Engineer: The target is an excisionase from the Terrabacteria group, or possibly one domain of it, and the binder is a nanobody.

Target sequence: MSIFVNDTLLTREEAAAKLAVSTQRVSALCSNHLLTTYTFGSRKILISLDSVNRYKQQNSKSGRAYAPLLAFATLFMLSGCEVSWINRQQKYRIEEYLQSITPQELVNRSKNRAKTMEYWCRKSRLVGLSKHLILSAATGNMHSQFQLIKTDKIEGYVSSNNLEDLINEFHLKDKEDGVDSSIINVKLRVIEDYKVFDFIRQNVSSRITEETRATSTKSFMPIAVCAADLAESLDVRERQAGLSKLSELLTKYNLTK

Starting nanobody: QVQLQESGGGLVQAGGSLRLSCAASGGILSIAYMGWFRQAPGKEREFVAASRRLGPDTYYADSVRGRFTISRDNAKNTVYLEMNSLKPEDTAVYYCAALENAFLTVNVPGNYNFWGQGTQVTVSS

Computed backbone of the complex, before any changes:
């Protein structure tokens, strides 16, 4: 009997690492048919990565999503950014958490960081609009860091205090204005609490000042925020790029700690 | 290309009031902040106040807080500086400036992309 596998196969140790459990626990999950296994030779057992991901997704529902400040703190710390709005105990707990989570768990735990709103904007206004946002992955040079095709679309963060002014100035239109989803080219991630936005803004401003002279005309979110934003996309390529980047960042983070 | 034109400067007695205006024209969609700087003879240019163009945010130097008020009229693409309780130390050339990045620090002159020609404010004792 030949076995054809369309999936990445893991050792028990690799599956245990991804699930943040002991190898004994992984063996129990295999024995209870909660993970898909393939047996090679007399004793080699390999585990379907797809089954590990499905199990983890199903069982990660018990985790409660972070409030916005902790969600951003976690993503900023994973990006290597200093985080000034949390205390030492919160920082320690986030450090522990980052040692044991999967990319999908991180996306799920950080999902309440902002509310997404989608719009159409005339192409001639997109450059101007970008100046008012902390930009995410769909914009600019971030495409190359994620190996994605450049588009004319803009995604970025804004305070709820500024949203109405942006809508009016740039004539943003949504589904209630009759805009079809196929022409949507703007995704605004709205931070409802201005104090949260102000902490994020100050951190982004400080980082820009340290990294570049004041000639930059665009501001970007840290890489893990951009990756989490992509991982929430309905586009499969964007979602996979975001999850892959988060996996890379988590691996790097844990090697240096 | 953004152009800035100041008006409203002049001579006033200490304790008096003056209102400066700055009208922006050109590619204004990219402007995130409009603000005011001033420069006295022999001194470096210093921040006075800034207003976010698309939102309520305002910023003031400590030396003018409570005496100066920045406001805007987006229909005219104009920012105003109302200066009350003027002191001789407020004597300077006042410059309007525009900043294209909403997330740079507003009190750093080097962050600003466009500058007006300046208007003289003189406060006599």
């Amino acid at each position: 009997m030949s076995i054809f596998v369309n999936d990445t196969l893991l050792t028990r140790e690799e599956a245990a690492a991804k699930l943040a459990v002991s190898t004994q626990r992984v063996s129990a999950l295999c024995s209870n048919h909660l993970l898909t296994t393939y047996t090679f030779g007399s004793r080699k057992i390999l585990i379907s990565l797809d089954s590990v991901n499905r199990y983890k997704q199903q069982n990660s529902k018990s985790g409660r999503a972070y409030a916005p400040l902790l969600a951003f703190a976690t993503l900023f710390m994973l990006s290597g950014c200093e985080v000034s709005w949390i205390n030492r105990q919160q920082k320690y707990r986030i450090e522990e958490y980052l040692q044991s989570i999967t990319p999908q768990e991180l996306v799920n735990r950080s999902k309440n960081r902002a509310k997404t709103m989608e719009y159409w904007c005339r192409k001639s206004r997109l450059v101007g609009l970008s100046k008012h946002l902390i930009l995410s992955a769909a914009t600019g040079n971030m495409h190359s860091q994620f190996q994605l095709i450049k588009t004319d679309k803009i995604e970025g963060y804004v305070s709820s205090n500024n949203l109405e002014d942006l809508i009016n100035e740039f004539h943003l239109k949504d589904k209630e204005d009759g805009v079809d989803s196929s022409i949507i080219n703007v995704k605004l991630r709205v931070i409802e609490d201005y104090k949260v936005f102000d902490f994020i803004r100050q951190n982004v401003s400080s980082r820009i000042t340290e990294e570049t002279r004041a000639t930059s005309t665009k501001s970007f979110m840290p890489i893990a925020v951009c990756a989490a934003d992509l991982a929430e996309s309905l586009d499969v390529r964007e979602r996979q790029a975001g999850l892959s980047k988060l996996s890379e960042l988590l691996t790097k983070y844990n090697l240096t700690k | 290309q953004v152009q800035l034109q100041e008006s409203g400067g002049g001579l006033v007695q200490a304790g008096g009031s003056l209102r400066l205006s700055c009208a922006a024209s050109g590619g204004i969609l990219s402007i995130a902040y409009m603000g005011w700087f001033r420069q006295a003879p022999g001194k470096e240019r210093e921040f006075v106040a800034a207003s976010r163009r698309l939102g309520p945010d305002t910023y003031y130097a400590d030396s003018v807080r409570g005496r100066f008020t920045i406001s805007r009229d987006n229909a005219k693409n104009t920012v105003y500086l109302e200066m009350n309780s003027l002191k001789p130390e407020d004597t300077a050339v006042y410059y309007c400036a525009a900043l294209e990045n909403a997330f740079l620090t507003v009190n750093v002159p080097g962050n600003y992309n466009f500058w007006g020609q300046g208007t003289q404010v003189t406060v006599s004792s």

Where is the site?

Analyst: It is a mostly helical surface that includes target residues K131 to I134, N161 to F170 and F197 to S219. Numbering is sequential along each chain, with no antibody scheme. All structures and binding effects here are computed predictions, not measurements.

Engineer: Call the best design so far the template. What does F to W at position 103, in CDR3, do?

Analyst: F103 rests against target H132, L133, I134, F197, R201 and S219. The variant scores above the starting design and becomes the template. Tryptophan lies against target V204, S205, I208, S216 and K218 and hydrogen bonds to S219, so its broader ring and polar NH may suit this partly polar patch.

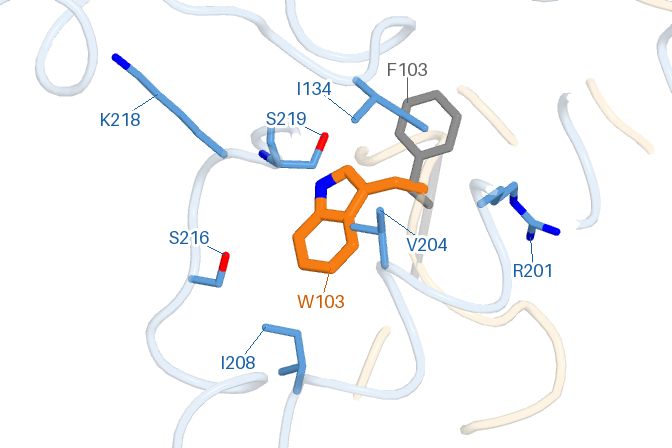
F to W at position 103 near target V204, I208 and S219, with the old side chain gray, the new one orange and target residues blue. The close-ups each come from a single predicted structure, whose polar contacts are dashed; the text counts only contacts that most of the models share.

Engineer: And A to L at position 102?

Analyst: A102 touches target H132 and shares a backbone hydrogen bond with K131. Predicted binding is reduced, so alanine stays. Leucine reaches target L133 and R201, but binder W103 loses its hydrogen bond to S219, suggesting that the two bulky neighbors interfere.

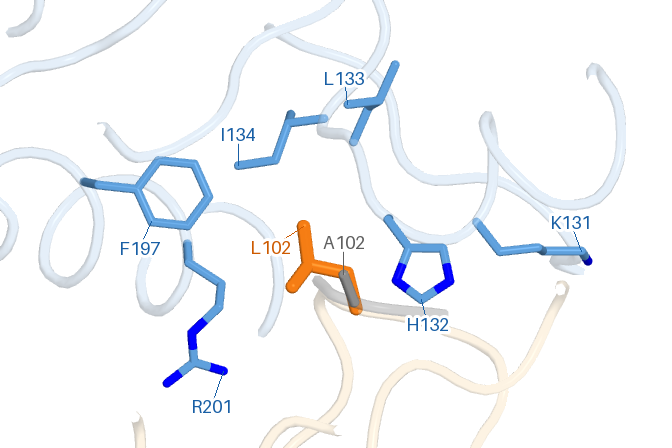
A to L at position 102, with target H132, L133 and R201.

Engineer: In CDR1, what about S to R at position 30?

Analyst: S30 lies against target K131. This variant scores below the template. Arginine keeps that contact but brings two positive charges together, so its charge or size may be unwelcome.

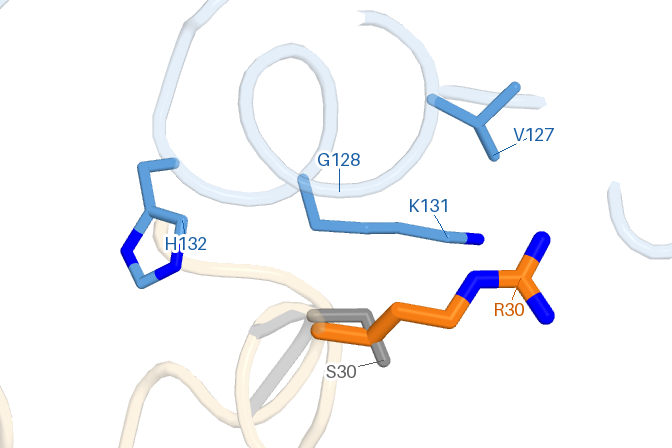
S to R at position 30, beside target K131 and H132.

Engineer: And S to M at position 30?

Analyst: Replacing the same serine beside target K131 has a strongly negative predicted effect. Methionine adds contact with target V127, but binder L29 and R52 lose their hydrogen bonds to H132. Both methionine and arginine cost binder R72 its salt bridge to target D165, suggesting that bulk here disturbs the surrounding fit.

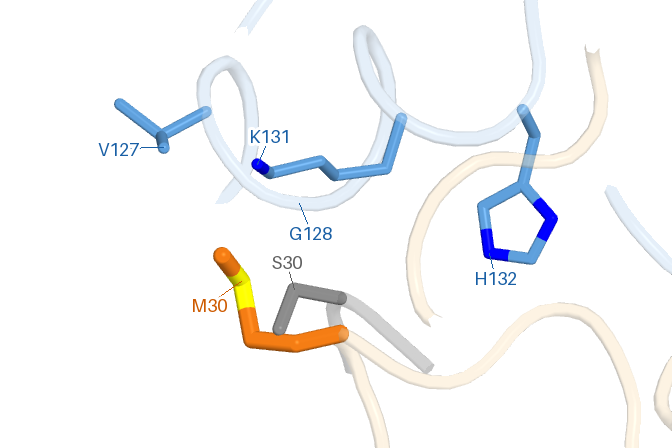
S to M at position 30, beside target V127 and K131.

Engineer: In CDR2, how does L to R at position 54 fare?

Analyst: L54 nestles among target H132, D165 and E169, its backbone hydrogen bonded to N162. Predicted binding is greatly reduced, and the nanobody cannot be placed reliably. Despite the nearby acids, the spot may need a compact nonpolar side chain.

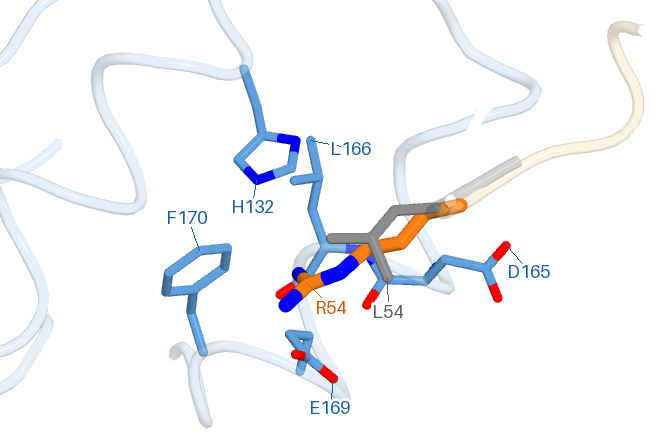
L to R at position 54, overlaid on the template's pose, with target H132, D165 and E169.

Engineer: What about G to N at position 55?

Analyst: The backbone of G55 hydrogen bonds to target D165. The variant scores far below the template and has no dependable modeled arrangement. Glycine may allow a close approach or backbone shape that asparagine hinders.

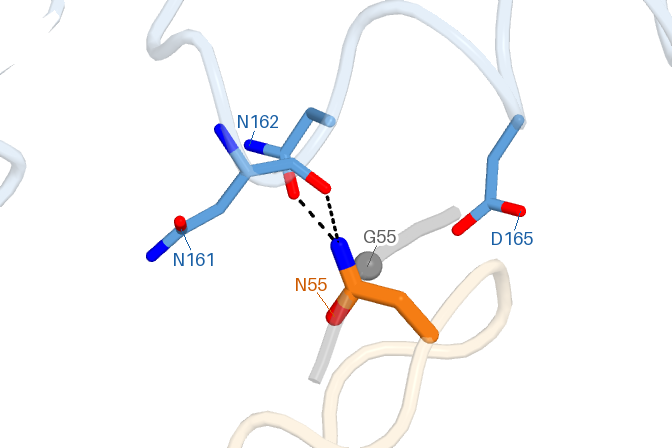
G to N at position 55, with target N161, N162 and D165.

Engineer: Suppose we combine I to Y at position 31, L to I at position 54 and Y to R at position 59.

Analyst: I31 grazes target H132, L54 sits among H132, D165 and E169, and Y59 skims target D198 and R201. The predicted effect is strongly negative. The new contacts are uncertain, and no single substitution can be blamed.

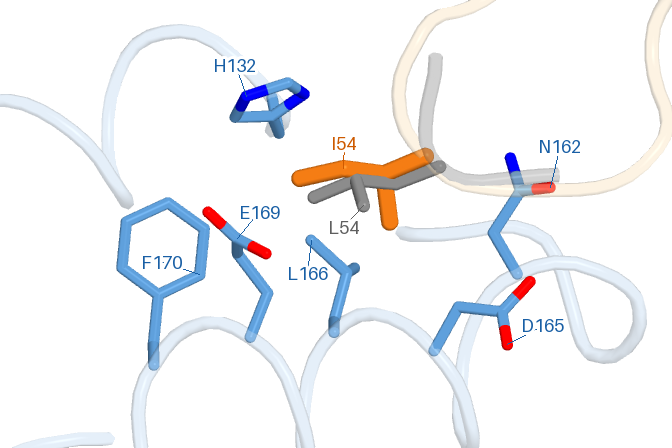
L to I at position 54, with target H132, D165 and E169.

Engineer: And S to A at position 30, L to R at position 54 and V to G at position 106?

Analyst: S30 meets target K131, L54 fills the spot just described, and V106 lightly brushes target R201. This combination scores far below the template, with no trustworthy placement. Arginine at position 54 could be enough to explain that, given its effect alone.

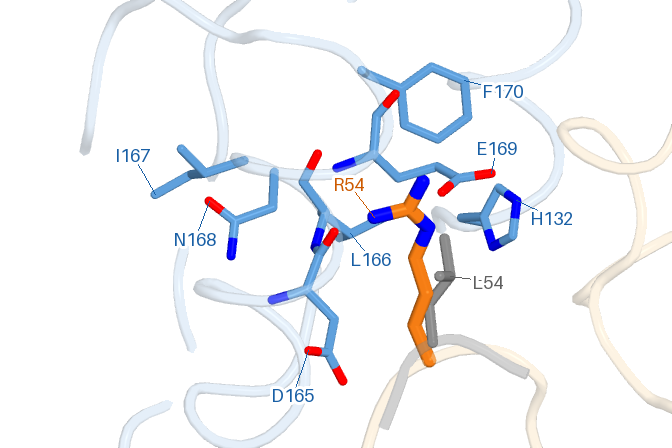
L to R at position 54 in the combined variant, overlaid on the template's pose near target D165 and E169.

Engineer: What does A to V at position 32 do?

Analyst: A32, in CDR1, only just reaches target K131 and H132. Predicted binding is improved, and V32 joins W103 in the template. Valine sits against both target residues, probably filling space that alanine leaves open.

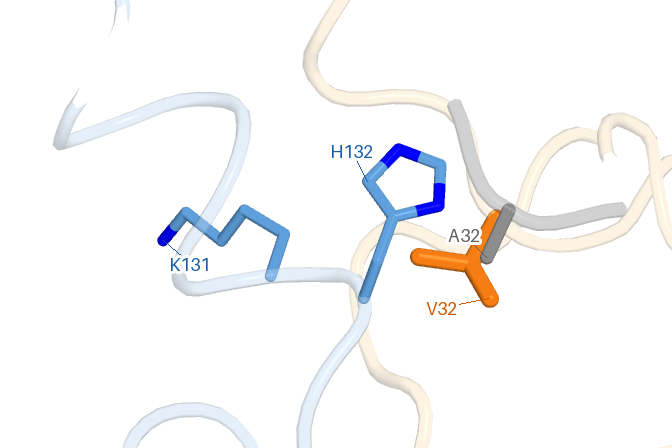
A to V at position 32, with target K131 and H132.

Engineer: On this template, how does S to R at position 30 fare?

Analyst: S30 now makes only glancing contact with target G128, K131 and H132. Predicted binding is sharply reduced, and no reliable complex emerges. Crowding and repulsion from target K131 remain plausible causes.

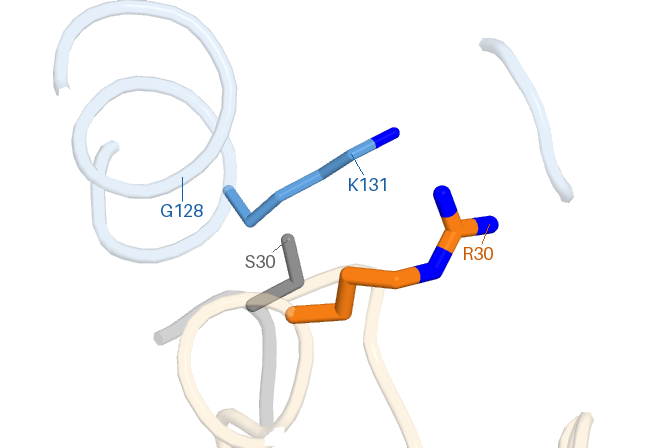
S to R at position 30, overlaid on the template's pose near target G128 and K131.

Engineer: What about I to N at position 31, V to Q at position 32 and P to Y at position 56?

Analyst: I31 brushes target H132, V32 leans on target K131 and H132, and P56 rests on target N161. The variant scores far below the template, and its placement is unresolved. Losing valine's fit or proline's rigidity could matter, but the effects cannot be separated.

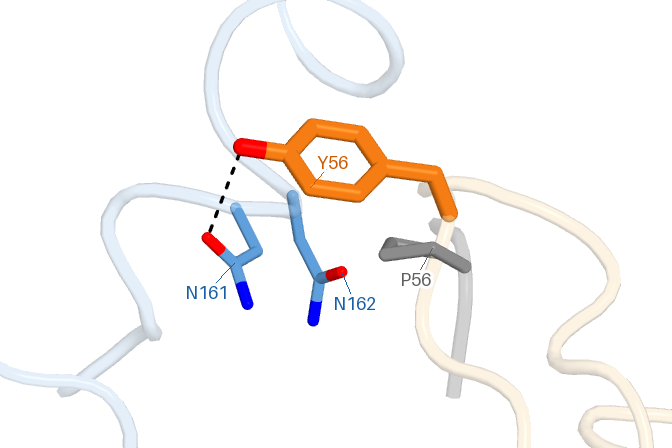
P to Y at position 56, with target N161 and N162.

Engineer: And L to K at position 54?

Analyst: L54 still contacts target H132, D165 and E169. The predicted effect is strongly negative, with no convincing arrangement. As with arginine, burying a charge may cost more than the neighboring acids repay.

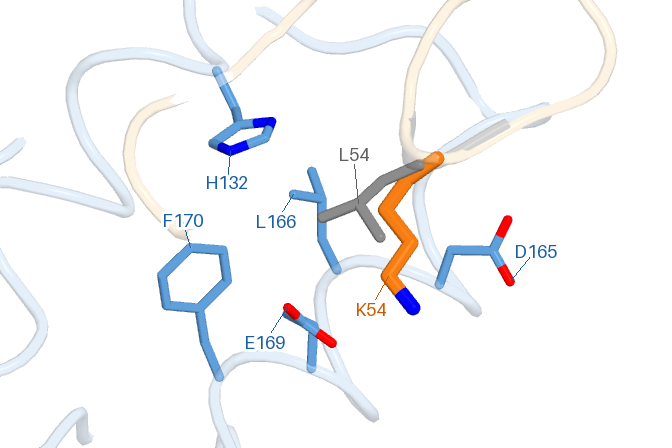
L to K at position 54, overlaid on the template's pose near target H132, D165 and E169.

Engineer: Suppose we combine I to T at position 28, A to L at position 102 and W to F at position 103.

Analyst: I28 has no consistent contact, A102 meets target K131, H132 and L133, and W103 covers target I134, V204, S205, I208 and S219. The variant scores above the template and replaces it. T28 only grazes target E169. L102 lies against target L133 and R201, while F103 keeps tryptophan's partners and adds R201. Their backbones hydrogen bond to target R201 and S205, respectively. Leucine may fit better beside phenylalanine than beside tryptophan, though no substitution can be credited alone.

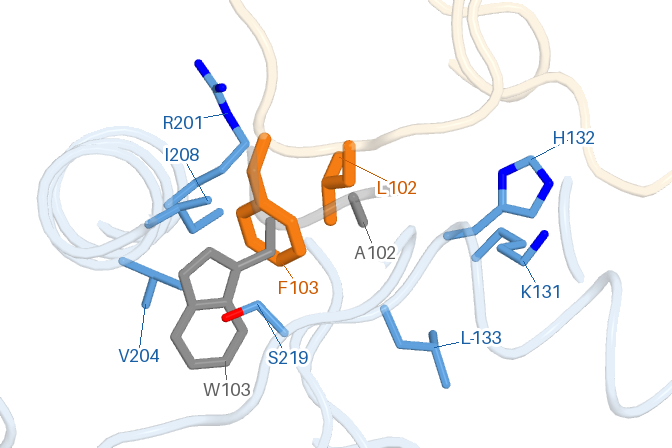
W to F at position 103 and A to L at position 102, with target L133, R201 and I208.

Engineer: What does V to A at position 32 do here?

Analyst: V32 sits against target K131 and H132. Predicted binding is greatly reduced, so valine stays. Alanine scarcely reaches H132, and binder L102 loses target L133 and R201, suggesting that valine also helps position CDR3.

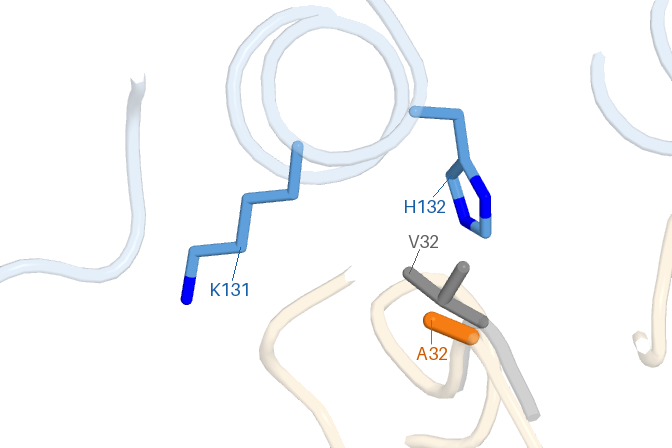
V to A at position 32, with target K131 and H132.

Engineer: And Y to D at position 33?

Analyst: Y33 makes only slight contact with target R201. The variant scores far below the template and cannot be placed with confidence. So faint a contact does not explain the result.

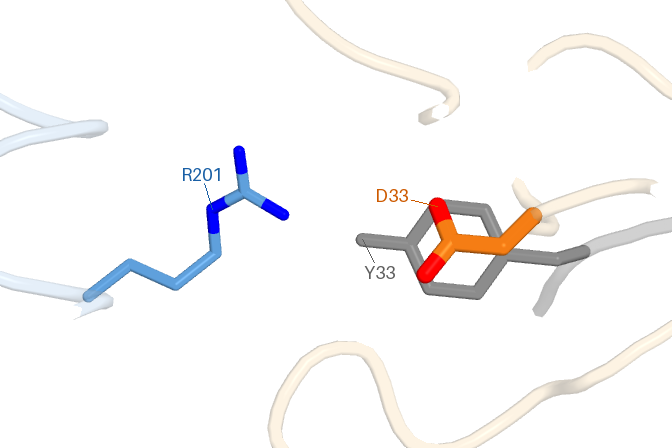
Y to D at position 33, near target R201.

Engineer: What about L to H at position 54?

Analyst: L54 is now surrounded by target H132, D165, L166, E169 and F170. The predicted effect is strongly negative. Histidine keeps all of these except F170, and its flat, more polar ring probably matches the pocket less well.

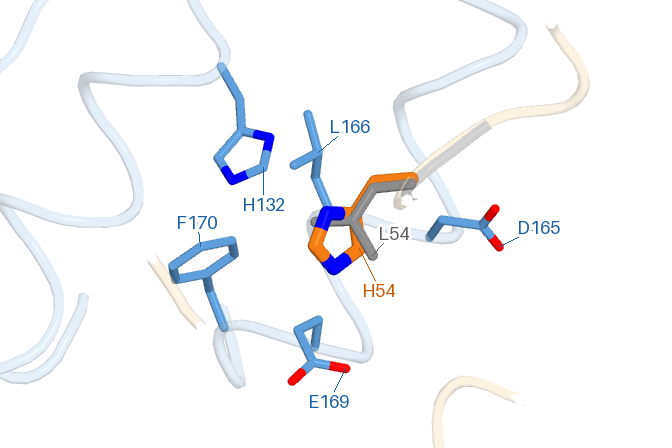
L to H at position 54, with target H132, L166 and F170.

Engineer: Which design is best overall?

Analyst: The current template, which scores far above the start. It carries I to T at position 28, A to V at position 32 and A to L at position 102, with position 103 back to phenylalanine.

Final nanobody: QVQLQESGGGLVQAGGSLRLSCAASGGTLSIVYMGWFRQAPGKEREFVAASRRLGPDTYYADSVRGRFTISRDNAKNTVYLEMNSLKPEDTAVYYCAALENLFLTVNVPGNYNFWGQGTQVTVSS

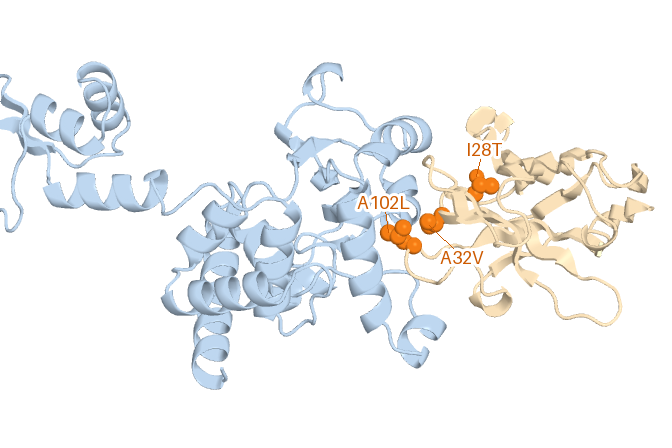
The final complex, with the target pale blue, the binder pale orange and side chains that differ from the start as orange spheres.

Engineer: So what does this target want from a binder?

Analyst: The predictions favor well-fitted nonpolar side chains on all three loops: valine at 32 against target K131 and H132, leucine at 54 against target L166 and F170, and leucine at 102 paired with phenylalanine at 103 across target L133, I134, R201 and I208. Binder L29 also covers target F170, while binder R53 and R72 form salt bridges with target E169 and D165, though those three binder positions are never varied.

The predictions also favor keeping the binder's S30, Y33 and G55. They disfavor long side chains at 30, arginine, lysine or histidine at 54 despite the acidic surroundings, and leucine at 102 next to tryptophan at 103.